# Mutants of a minibinder against the Rpn1302 Pru domain

The target was the Pru domain of the proteasomal ubiquitin receptor ADRM1 homolog Rpn1302 from *Schizosaccharomyces pombe*.

Target sequence: RGKYGLVSVKAGKLQRKPGTNILQADHRKGVIYMQMASDELLHFYWKERARVSREVEDDYIIFPEEAEFIKIDECTTGRVYALKFKSSSQIHFYWMQEYSDEKDKETASLINQLIADP

Starting binder sequence: GVLEKILKVAEKAAKENDARILSVSTKQNGDIVVVAVLLLLLDSEEEDEADRRKALVLVYDKSNPGNDPETAELIKFPKGQ

Co-folded model of the target and the binder:
Amino acid sequence: RGKYGLVSVKAGKLQRKPGTNILQADHRKGVIYMQMASDELLHFYWKERARVSREVEDDYIIFPEEAEFIKIDECTTGRVYALKFKSSSQIHFYWMQEYSDEKDKETASLINQLIADP
Amino acid sequence: GVLEKILKVAEKAAKENDARILSVSTKQNGDIVVVAVLLLLLDSEEEDEADRRKALVLVYDKSNPGNDPETAELIKFPKGQ
Repeated sequence: RGKYGLVSVKAGKLQRKPGTNILQADHRKGVIYMQMASDELLHFYWKERARVSREVEDDYIIFPEEAEFIKIDECTTGRVYALKFKSSSQIHFYWMQEYSDEKDKETASLINQLIADP
Repeated sequence: GVLEKILKVAEKAAKENDARILSVSTKQNGDIVVVAVLLLLLDSEEEDEADRRKALVLVYDKSNPGNDPETAELIKFPKGQ
């Protein structure tokens, strides 16, 4: 958690329905967290909070400046962010689940700082 | 064009869900265009207008094209997240 993670935030995923242009909400309670793992690389993880296992569902290795964590302001009904990779079309969508949005901007800024200079 | 296609998807979603389109917003990020359609459900028992709002979110990716949806699945983000 926070002690061994560089950042963590409660968040769910949105997933593109295969073969279509539509995003679907995954309403599971989840968490984004980032660590410098034993491979000495920066990892961006997602897992369901209810799972007792330490196994993550998503594990993205991010090299310095390779990605950006962006607020999708156009979706005014949710606190939607995207992890967008700069040199490919890879993009992953999340929605914040913390009780209050007060720290959302600070959290996103920290994620981007870690990507720029882990 | 792409705008006409987006509006047709939005209008279909509104009709299928007995909803009014409140806004259609787009953001381009490189080769990706994100489209957010905000809908208001018209035949809802909810008293609070905020509880009647749903979103359709589309992603158009030039490098990984998809089909427009056969059916629109709308998103409702929970209150007090």

All structures and binding outcomes were computed predictions, untested by experiment.

## Arg53→Tyr + Phe77→Thr

Binder Arg53 grazed target Thr77, while the binder's loop residue Phe77 nestled among target Leu14, Cys75, Thr77, Gly78, Val80 and Trp95. With both mutations installed, the binder was predicted to be far inferior to the starting design, which remained the lead. No reliable pose emerged, plausibly because a small, polar threonine could not fill that hydrophobic patch.

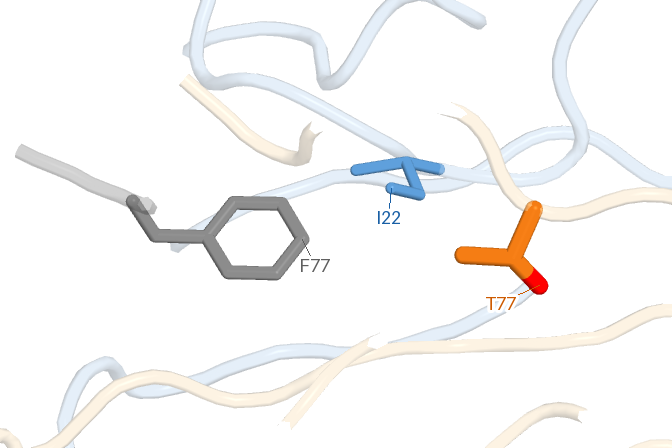
Phe77→Thr and target Ile22, with the old binder overlaid on the new pose (old side chain gray, new orange, target blue). The close-ups each come from a single predicted structure, whose polar contacts are dashed; the text follows the consensus of the predictions, so the two can differ.

## Asn67→Glu + Thr71→Phe

In a binder loop, Asn67 made backbone hydrogen bonds with target Gly19 and Asn21, and Thr71 brushed target Ile22. The mutant's modelled grip was far looser than before. It could not be placed with confidence, so contacts could not show which mutation was responsible.

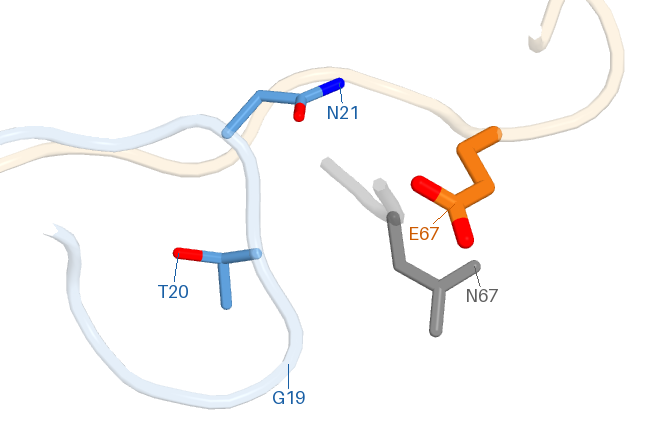
Asn67→Glu with target Gly19, Thr20 and Asn21.

## Lys54→Arg + Lys79→Arg

Neither Lys54, on the binder's third strand, nor Lys79, in its tail, had a stable target contact. Predicted binding strength was far higher than for the starting design, and this mutant became the current lead. Neither arginine made a stable contact either, leaving the gain unexplained.

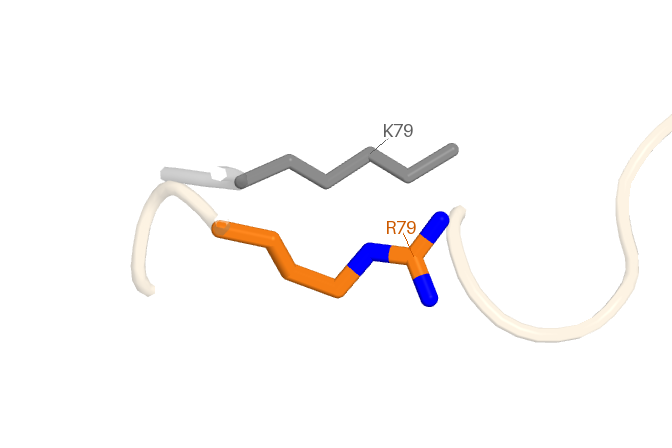
Lys79→Arg, with no target residue near enough to draw.

## Lys27→Pro + Gln81→Asp

Lys27, on the binder's first strand, lay against target Ile72 and Glu74, and the terminal Gln81 shared a backbone hydrogen bond with target Tyr99. After these mutations, the complex was expected to form far less readily. Asp81 formed a salt bridge with target Arg49 and touched Gln97, but Pro27 lost hold of the target. Proline, lacking an amide hydrogen, may also have disturbed the strand.

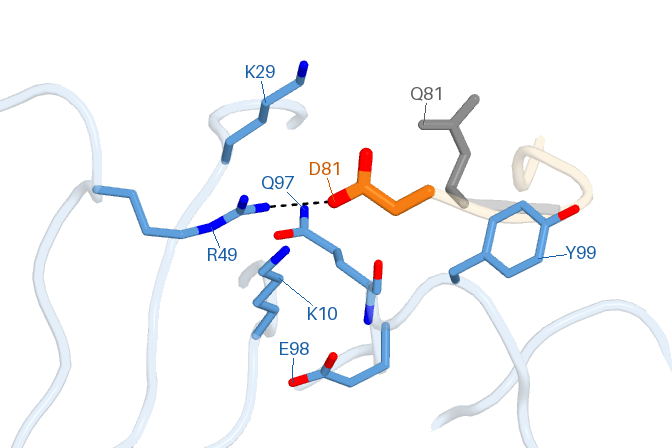
Gln81→Asp with target Arg49, Gln97 and Tyr99.

## Lys27→Val + Asp68→Ile

Binder Lys27 rested on target Ile72 and Glu74, while the loop residue Asp68 hydrogen-bonded to target Asn21. Carrying both mutations, the binder was computed to be far inferior to the current lead. No dependable pose was found. Isoleucine cannot make a side-chain hydrogen bond and valine lacks lysine's reach and charge, so either may have contributed.

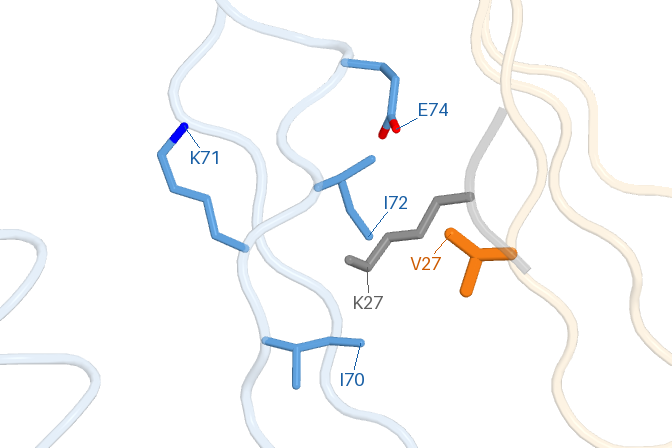
Lys27→Val with target Ile70, Lys71, Ile72 and Glu74.

## Val57→Leu + Leu58→Phe

On the binder's third strand, Val57 met target Leu23 through both backbone pairing and packing, and Leu58 leaned on target Ile22. The mutant's predicted grip was tighter than before, making it the current lead. Both positions kept their contacts, and Leu57 also reached target Cys75. Larger hydrophobic side chains probably filled the interface better, although some packing elsewhere was lost.

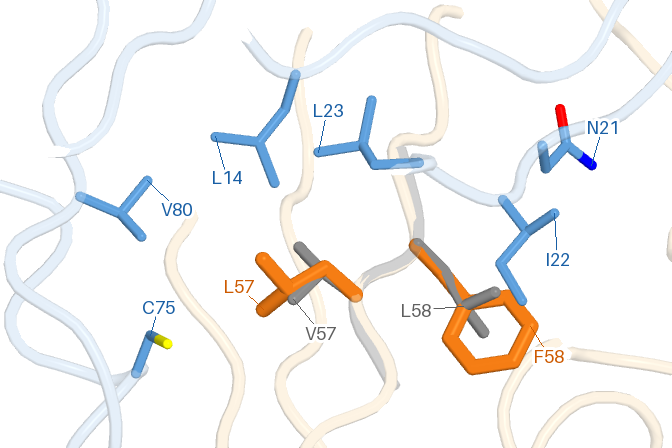
Val57→Leu + Leu58→Phe with target Ile22, Leu23, Cys75 and Val80.

## Lys27→Asn + Asp61→Trp

Binder Lys27 spanned target Ile72 and Glu74, whereas the loop residue Asp61 only skimmed target Arg16 and Ser89. With these mutations, the complex was predicted to form less readily. Trp61 packed against target Arg16, Ser89 and Ile91 and bonded to the Ser89 backbone. Asn27 hydrogen-bonded to target Glu74 but left Ile72. Losing the long, positive lysine may have outweighed the added contacts.

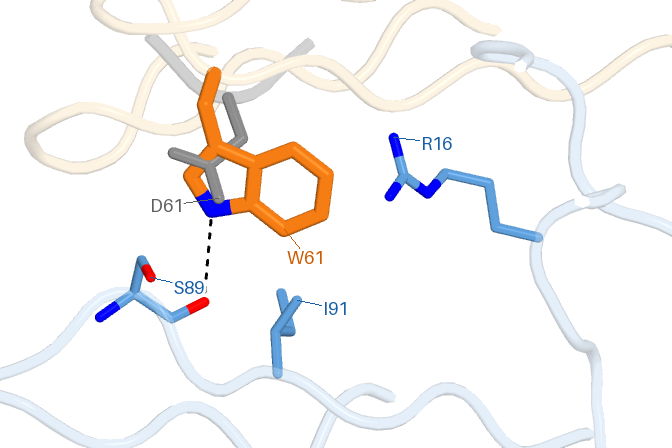
Asp61→Trp with target Arg16, Ser89 and Ile91.

## Leu38→Asn + Lys76→His

Leu38, on the binder's second strand, scarcely reached target Thr76 and Thr77, and Lys76, in its tail, grazed target His27. With both mutations installed, the binder was predicted to be superior and became the current lead. Asn38 hydrogen-bonded to both target threonines and to the backbone of target Glu74 and Thr76, while His76 had no steady partner. Binder Lys27 also gained a salt bridge with target Glu74. An amide, able to donate and accept hydrogen bonds, probably suited this polar loop better than leucine.

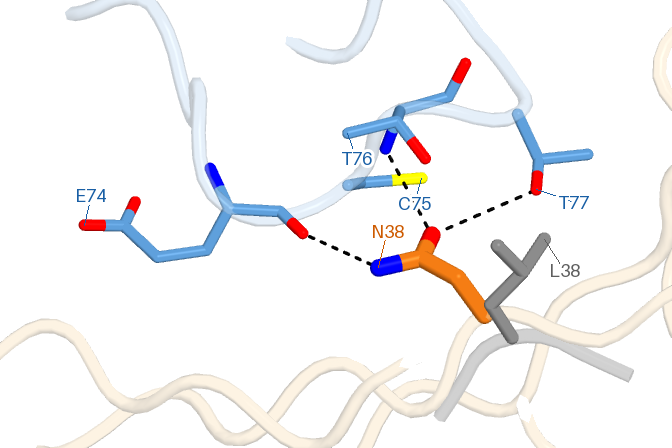
Leu38→Asn with target Glu74, Cys75, Thr76 and Thr77.

## Asn38→Glu + Arg54→Met

Binder Asn38 held that hydrogen-bond network, and the backbone of Arg54 bonded to target Thr77. Computed binding strength was lower than for the current lead. Glu38 kept a hydrogen bond to target Thr76 but none to the target backbone, and Met54 hardly touched target Thr77. Glutamate's inability to donate hydrogen bonds was a plausible cause.

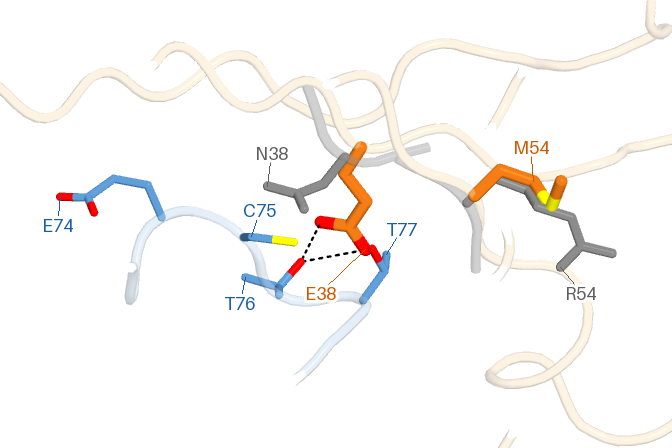
Asn38→Glu + Arg54→Met with target Glu74 through Thr77.

## Pro65→Trp + Asn67→Gln

Binder Pro65 lightly touched target Arg16 and Asn21, and Asn67 paired with the backbone of target Gly19 and Asn21. The mutant complex was expected to form about as readily, so the current lead stood. Trp65 found no lasting contact, while Gln67 still bonded to target Gly19 and Asn21 and touched Thr20, which may have kept the loop anchored.

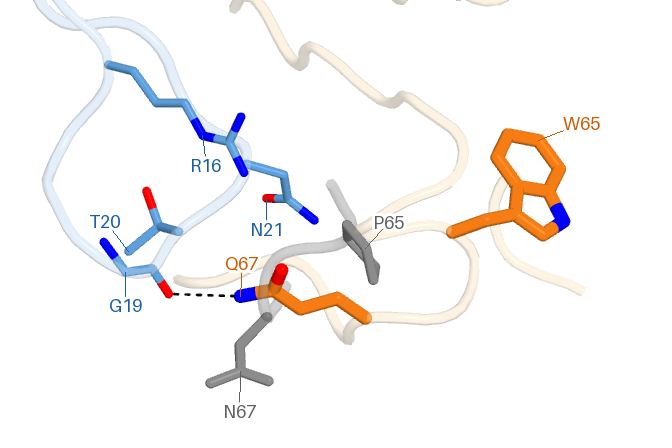
Pro65→Trp + Asn67→Gln with target Arg16, Gly19, Thr20 and Asn21, the old binder overlaid on the new pose.

## Asn38→Ser + Gly66→Ser

Binder Asn38 bonded to target Glu74, Thr76 and Thr77, and the backbone of Gly66 to target Asn21. With both serines installed, the binder was predicted to be inferior to the current lead. Both positions lost their hydrogen bonds. Ser38 was probably too short to bridge the target loop, and position 66 may have needed glycine's flexibility.

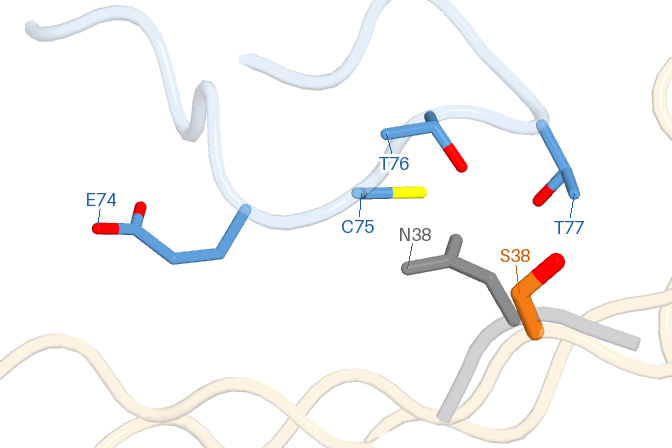
Asn38→Ser with target Glu74 through Thr77.

## Asn67→Thr + Gly80→Tyr

Binder Asn67 held target Gly19 and Asn21 through its backbone, while Gly80 skimmed target Gln97, Glu98 and Tyr99. The modelled grip was about as tight as before, and the current lead was retained. Thr67 preserved the backbone bonds, and Tyr80 bonded to the backbone of target His27 and lay against Lys29, Trp95 and Gln97. Losses elsewhere, including the salt bridge to target Glu74, may have offset these gains.

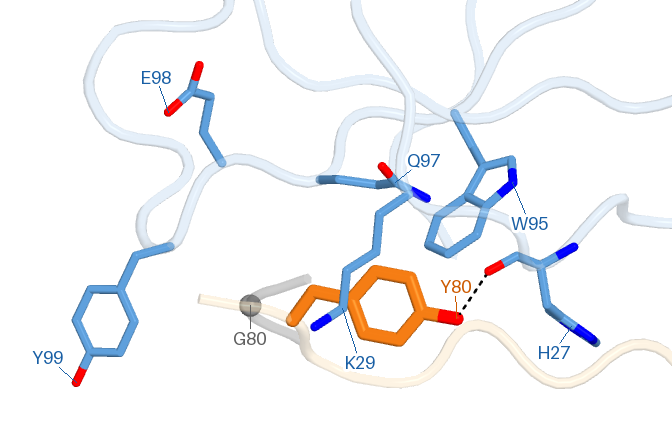
Gly80→Tyr with target His27, Lys29, Trp95 and Gln97.

## Arg54→Thr + Phe77→Leu

The backbone of binder Arg54 bonded to target Thr77, and binder Phe77 sat among target Leu14, Thr77, Gly78, Val80 and Trp95. Predicted binding strength was roughly level with the current lead, which stayed in place. Thr54 kept the backbone bond, and Leu77 still reached target Leu14, Gly78 and Trp95, suggesting that an aliphatic side chain could also serve this patch.

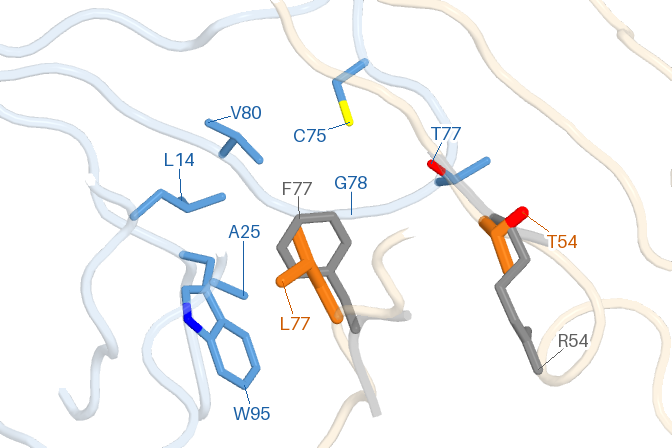
Arg54→Thr + Phe77→Leu with target Leu14, Thr77, Gly78, Val80 and Trp95.

## Ser25→Lys + Asn29→Ile

On the binder's first strand, Ser25 rested against target Glu74, and Asn29 brushed target Ile70 and Lys84. After these mutations, the complex was predicted to form slightly more readily, and both were kept. Lys25 stayed against target Glu74, and Ile29 packed against target Lys84. Extra nonpolar contact or a favorable charge near the glutamate may explain the small gain.

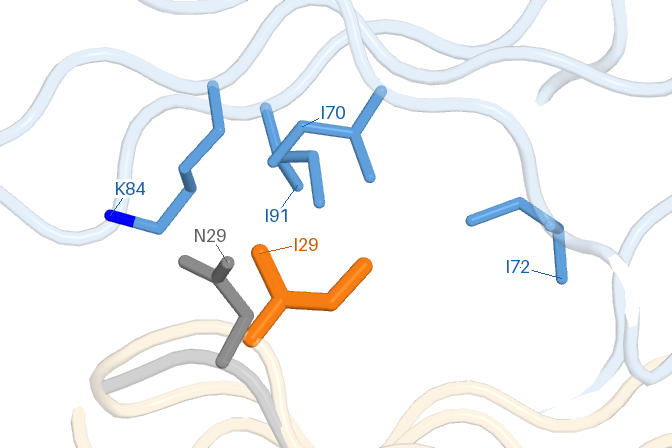
Asn29→Ile with target Ile70, Ile72, Lys84 and Ile91.

## The resulting design and the target's preferences

The best design carried Ser25→Lys + Asn29→Ile + Leu38→Asn + Lys54→Arg + Val57→Leu + Leu58→Phe + Lys76→His + Lys79→Arg. Its interface was modelled with confidence, and it was predicted to bind far better than the starting design.

Final binder sequence: GVLEKILKVAEKAAKENDARILSVKTKQIGDIVVVAVNLLLLDSEEEDEADRRRALLFVYDKSNPGNDPETAELIHFPRGQ

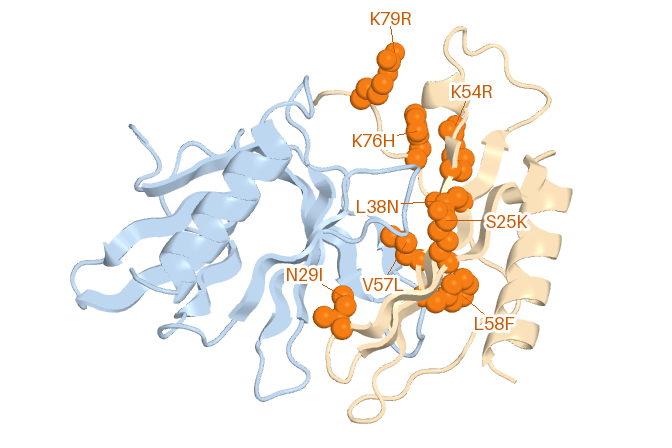
The final complex, with the target pale blue, the binder pale orange and side chains differing from the start as orange spheres.

Because mutations came in pairs, preferences at single positions remained inferences. The predictions favored a binder strand pairing with target Leu23 and Asn21 through positions 57 and 59, with hydrophobic Leu57, Phe58 and Val59 covering target Ile22, Leu23, Cys75 and Phe93. They also favored phenylalanine or leucine at binder position 77 against target Leu14 and Trp95, asparagine at 38 for the target's threonine-bearing loop, and lysine at 27 beside target Glu74. Arginines at binder positions 54 and 79 were strongly favored together, for unclear reasons, while position 67 accepted asparagine, glutamine or threonine.

The predictions disfavored mutants that replaced binder Lys27, put glutamate or serine at 38, or put threonine at 77. They likewise disfavored those carrying Ser66, Glu67 or Ile68 in the binder loop that held target Asn21.